Biochemist: The target is the type III secretion chaperone SycN: MDWRNNVITELGEGMGIRGLDFGDTGVVCFQIEGAGSLYMEQKEDGILMYLVREMDSFNSLPILERALAECHYKKSFPYPLQVGVQENQLFICLFIHDVDFNRPSVESAMQFLMNKVDELKL

The starting nanobody, numbered sequentially, is: EVQLVESGGGLVQAGGSLRLSCAASGFTVSSRAMDWYRQAPGKQRVVVASITKDGIIFYSNSVKGRFTISRDNAKNTVYLQMNSLKPEDTAVYYCAAPYGSDDYYSGGRYWGQGTQVTVSS

This is the structural model for those sequences.
Amino acid sequence: MDWRNNVITELGEGMGIRGLDFGDTGVVCFQIEGAGSLYMEQKEDGILMYLVREMDSFNSLPILERALAECHYKKSFPYPLQVGVQENQLFICLFIHDVDFNRPSVESAMQFLMNKVDELKL
Amino acid sequence: EVQLVESGGGLVQAGGSLRLSCAASGFTVSSRAMDWYRQAPGKQRVVVASITKDGIIFYSNSVKGRFTISRDNAKNTVYLQMNSLKPEDTAVYYCAAPYGSDDYYSGGRYWGQGTQVTVSS
């Protein structure tokens, strides 16, 4: 039995979404108005949470530079951030270990990522 | 009194598009989650798309990339834009909202009457 599904179901119900779980793919995806797509992906010892946002390829270098600045350890507390670019998409990733995987922590991590994307002023 | 009224269903050929509307009264569509469900013949009613009051949107895997949920707060209306329709999308589509804006744990929902969507090959 995957207790992680119970956490995700509870998260969804708190937002008004019924029946949310990781399913067969092990991935939950949300679209966030104004921010992009947010994914939660099961891994061996926790959950990888990442936000994906389209970039204008014309402006990708300045955006990446700003994103890297947000990965500074004093700005990425309490989660270390990883940033990457692939096919004109910006990825901002964090990891939630199983010992910290609960509804309040997931909600905080989601808000943290959404705030980081807003700070990039795309 | 809360009411949800769906419209926009009909018969369409595979590959076509339809836009469903859900006009709400008795509450503001921005004040709580809004859902689209569908029920195919002989099947259980299942969620296909949701939008929360904070703008978080979920799609089932079967419709992701083809369907778009949105809302117009000025018209108090929620939409489902359905593109690249397939015969398996044939169903009665229902708009739904939870009873309250702050407590979704009861699990109860208001439902519209439904609108039939039929996709022919």

Structural biologist: Every structure and binding outcome here is computed, not measured.

Biochemist: Might the nanobody's S50->L/F58->Y variant be expected to bind more poorly?

Structural biologist: No; it should bind better, and becomes the running best. In CDR2, position 50 still touches target I17, and 58 still lies against target I17, L20 and F30. Leucine may suit this greasy patch better than serine, though neither change is tested alone.

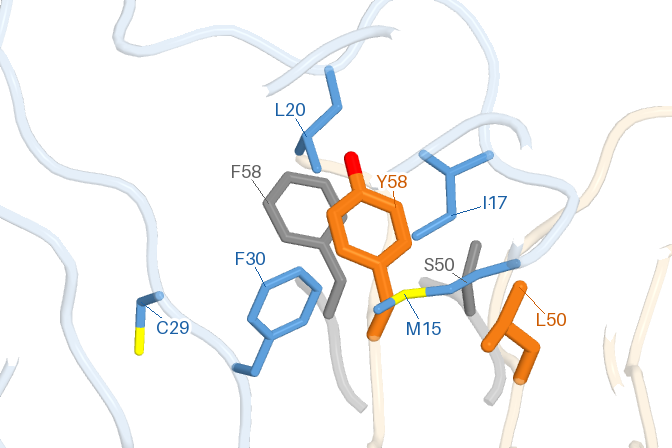
S50->L/F58->Y near target I17, L20 and F30, with old side chains gray, new ones orange and target residues blue. In every panel, a dashed line is a polar contact in that particular model; the text follows the consensus of the predictions, so the two can differ.

Biochemist: Would I51->D/G55->K bind less well than the running best?

Structural biologist: Yes, far less well, by prediction. Binder I51 rests against target E33, and binder G55 shares a backbone hydrogen bond with that glutamate. The variant has no reliable pose, so disruption of this pairing is only a guess.

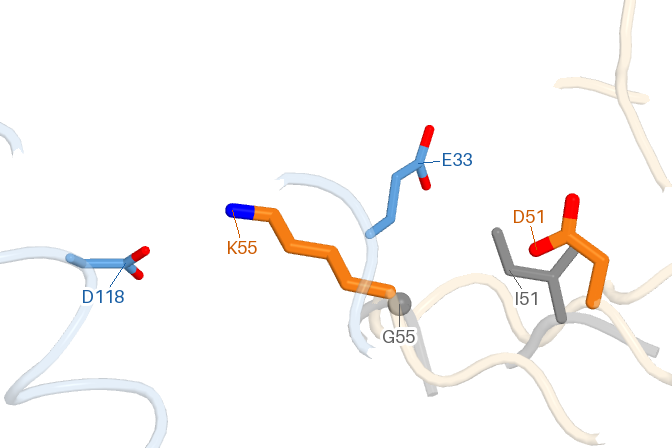
I51->D/G55->K with target E33 and D118.

Biochemist: For I51->H/I57->L, which way does binding move?

Structural biologist: Sharply downward in the prediction, with no trustworthy placement. Both isoleucines touch target E33, and binder I57 pairs its backbone with target Q31. Their beta-branched shape may favor the extended strand this requires.

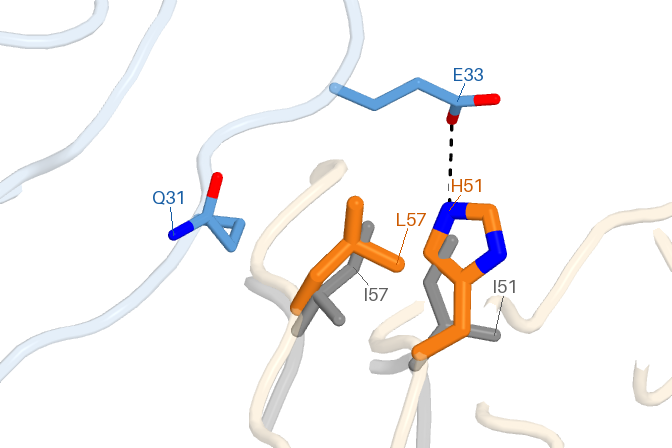
I51->H/I57->L beside target Q31 and E33.

Biochemist: Might T52->I/I57->Q bind more poorly?

Structural biologist: Yes, much poorer binding is expected. Binder T52 sits against target M15, and binder I57 against target Q31 and E33. The new contacts cannot be placed with confidence, leaving the cause open.

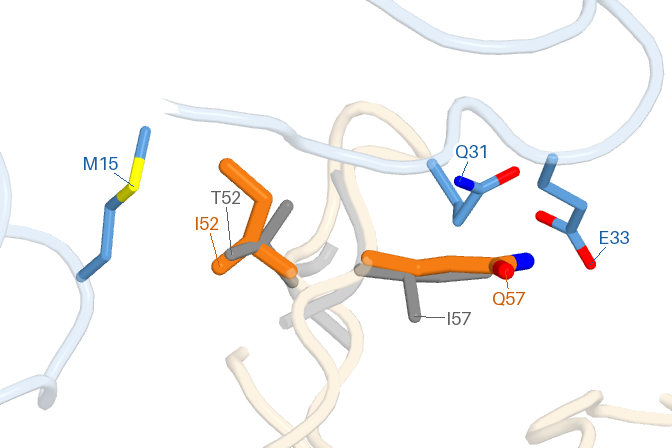
T52->I/I57->Q with target M15, Q31 and E33.

Biochemist: Would I56->W/Y58->F bind less well?

Structural biologist: Yes, modelled binding is far weaker. Tryptophan keeps isoleucine's contacts with target M15, F30, I32, M110 and M114 and adds target L38, while binder 58 loses target F30. The bulky ring may fit this hydrophobic pocket awkwardly despite touching more of it.

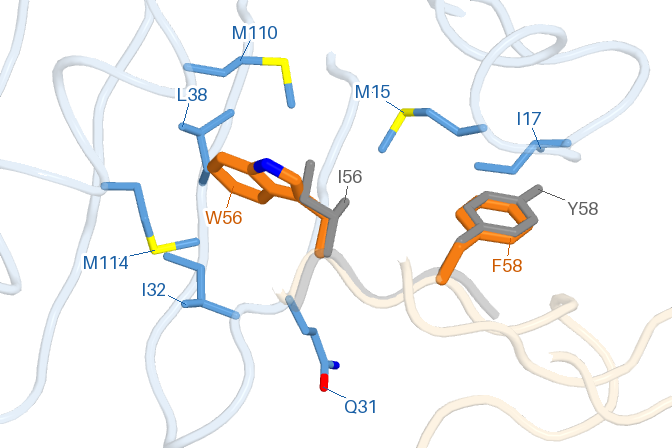
I56->W/Y58->F among target M15, I17, I32, L38, M110 and M114.

Biochemist: For D54->L/S101->T, what is the direction of any shift?

Structural biologist: Essentially none is predicted, so neither change is kept. Aspartate grazes target M114, whereas leucine leans on target Q111; position 101 makes no lasting contact either way. Binder Y104 gains target L11 and E107, and binder Y58 loses target L20, without net benefit.

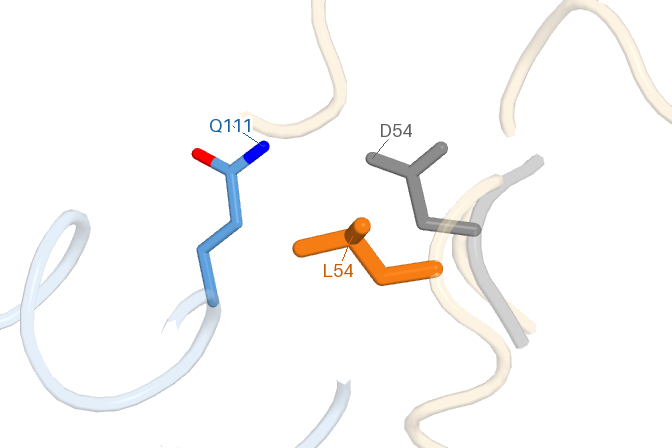
D54->L beside target Q111.

Biochemist: Might D54->N/P98->L/Y105->D bind more poorly?

Structural biologist: No; it should bind far better, and all three changes carry forward. Binder N54 hydrogen-bonds to target Q111 and nestles against it and target M114. Its neutral amide can donate a hydrogen bond, which aspartate cannot. In CDR3, position 98 still lacks steady contact, and 105 now just brushes target G14 and R103. Binder Y104 gains target L11 and E107, plus a backbone hydrogen bond to target R103. The new bonds plausibly help, but no single change can claim the gain.

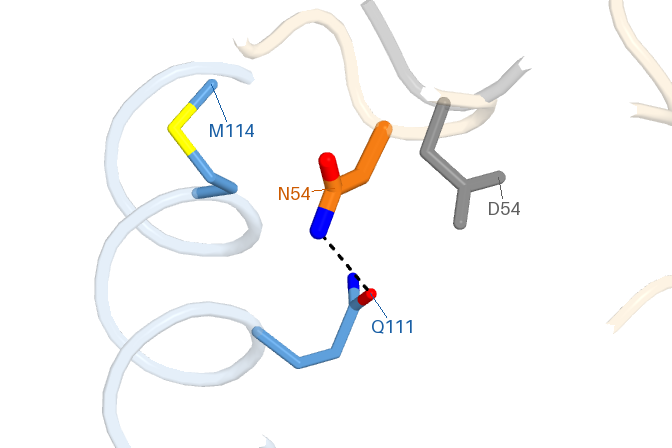
D54->N with target Q111 and M114.

Biochemist: Would Y58->M/L98->H/Y104->Q bind less well than this new running best?

Structural biologist: Yes, it is predicted to bind far less well. Methionine retains target I17 and F30, and histidine skims target M15. Glutamine, however, gives up tyrosine's packing against target L11, M15 and E107 and scarcely reaches target R103. Losing that aromatic surface probably contributes.

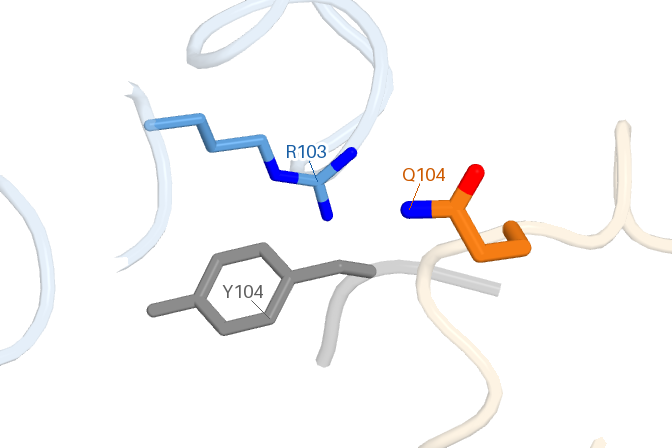
Y104->Q near target R103, with the old binder laid onto the new pose.

Biochemist: Which way does binding go with I56->W/I57->A/R109->F?

Structural biologist: Steeply downward, as computed, and no dependable pose emerges. The changes enlarge the pocket residue, trim the side chain lying on target Q31 and E33, and remove an arginine that hydrogen-bonds to target M15's backbone. Any of them could matter.

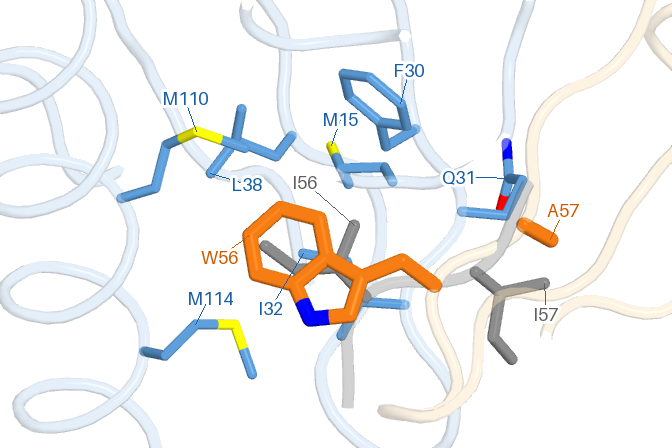
I56->W/I57->A among target F30, Q31, L38, M110 and M114.

Biochemist: Might L50->A/T52->F bind more poorly?

Structural biologist: Yes, far poorer binding is expected. Alanine could leave target M15 and I17 uncovered, while phenylalanine might crowd target M15, which threonine only grazes. With the pose uncertain, both ideas remain inferences.

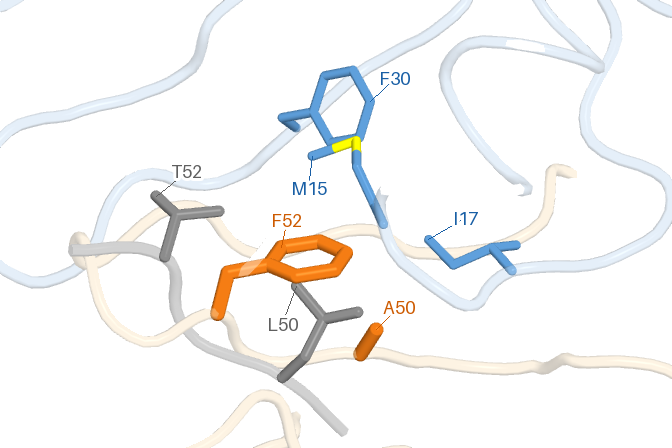
L50->A/T52->F near target M15, I17 and F30.

Biochemist: Would L50->M/N54->T bind less well?

Structural biologist: Yes, much less well in the model. Methionine keeps target M15 but loses target I17; threonine keeps target M114 but loses the bond to target Q111. Both changes preserve broad chemical character, suggesting that shape and reach matter too.

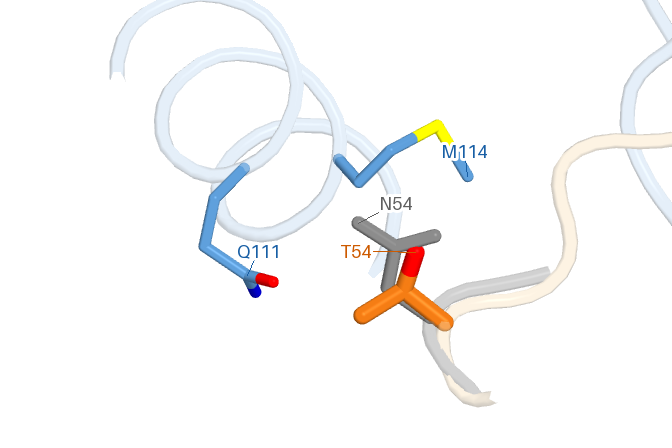
N54->T beside target Q111 and M114.

Biochemist: For Y104->D/D105->S, which direction does binding take?

Structural biologist: A large drop is predicted. Serine hydrogen-bonds to target E13's backbone, but binder D104 merely brushes target G14, and binder N54 slips off target Q111 and M114. A small charged group seems a poor substitute for a ring covering target L11 and M15.

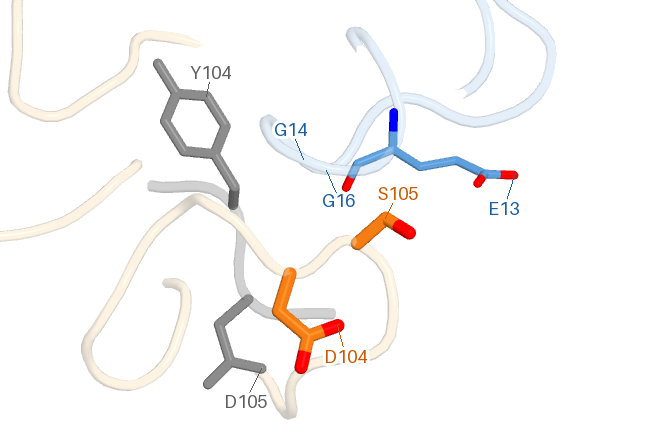
Y104->D/D105->S near target E13, G14 and G16, with the old binder laid onto the new pose.

Biochemist: Might N54->I/G55->A/Y104->S bind more poorly?

Structural biologist: Yes, it should bind far more poorly. It gives up the amide bonded to target Q111, the flexible glycine paired with target E33, and the ring on target L11 and M15. No credible pose shows which loss matters most.

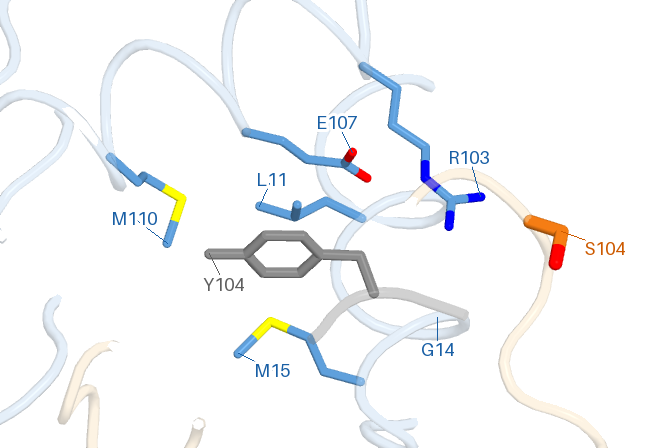
Y104->S near target L11, M15, R103 and E107, with the variant laid onto the earlier design's pose.

Biochemist: Would N54->D/G107->N bind less well?

Structural biologist: Yes, though the predicted loss is less drastic. Position 107 has no steady contact before or after, while aspartate loses the bond to target Q111 and only skims it and target M114. That supports a role for the amide without isolating it.

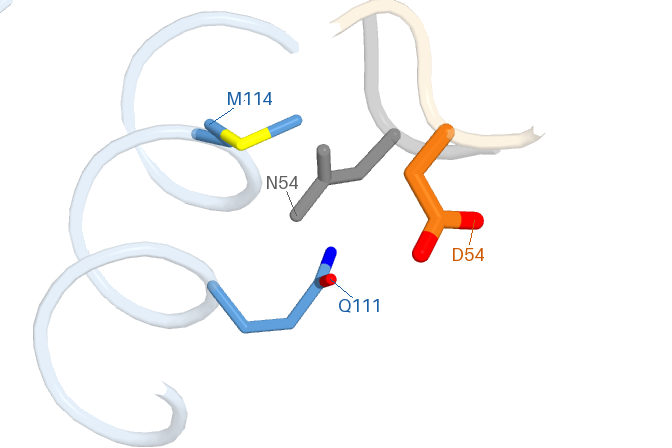
N54->D with target Q111 and M114.

Biochemist: For T52->W/N54->K/G55->V, which way does binding shift?

Structural biologist: Far downward, by prediction. Larger side chains replace those near target M15, Q111 and E33. Crowding or backbone strain from losing glycine is plausible, but the pose is too uncertain to tell.

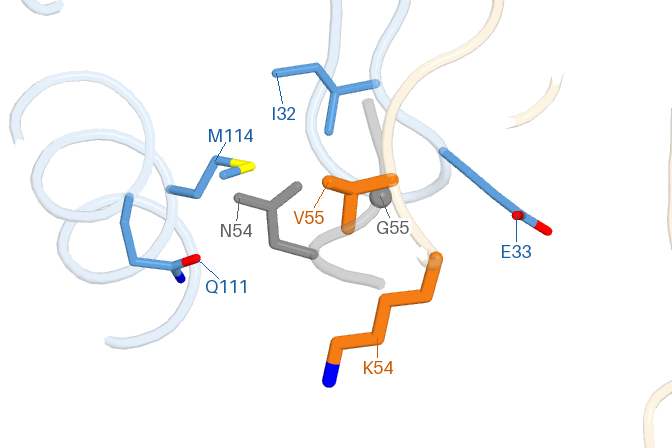
N54->K/G55->V near target I32, E33, Q111 and M114.

Biochemist: Which design is best overall?

Structural biologist: The one from step seven, carrying S50->L/D54->N/F58->Y/P98->L/Y105->D and predicted to bind far better than the start: EVQLVESGGGLVQAGGSLRLSCAASGFTVSSRAMDWYRQAPGKQRVVVALITKNGIIYYSNSVKGRFTISRDNAKNTVYLQMNSLKPEDTAVYYCAALYGSDDYDSGGRYWGQGTQVTVSS

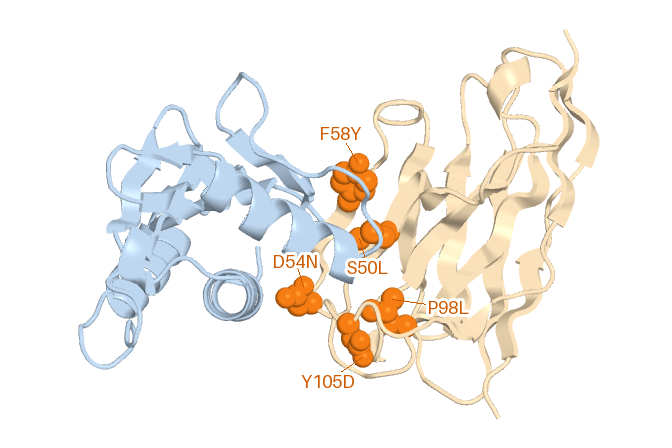
The final complex, with the target pale blue, the binder pale orange and side chains that differ from the start as orange spheres.

Biochemist: What does this target want from a binder?

Structural biologist: The predictions favor a CDR2 whose G55 and I57 pair backbones with target strand residues E33 and Q31. Binder I51 sits alongside, and framework R71 forms a salt bridge with target E33. They favor moderately sized hydrophobic residues: leucine at 50 on target M15 and I17, and isoleucine at 56 among target F30, L38, M110 and M114. Tyrosine at 58 covers target I17 and F30.

Against the target's helices, they favor asparagine at 54 to bond with target Q111, and an aromatic tyrosine at 104 over target L11, M15 and E107. They disfavor bulk at 52 or 56, smaller polar residues at 104, and replacing binder I51, G55 or I57, although each of these warnings rests on changes made in combination.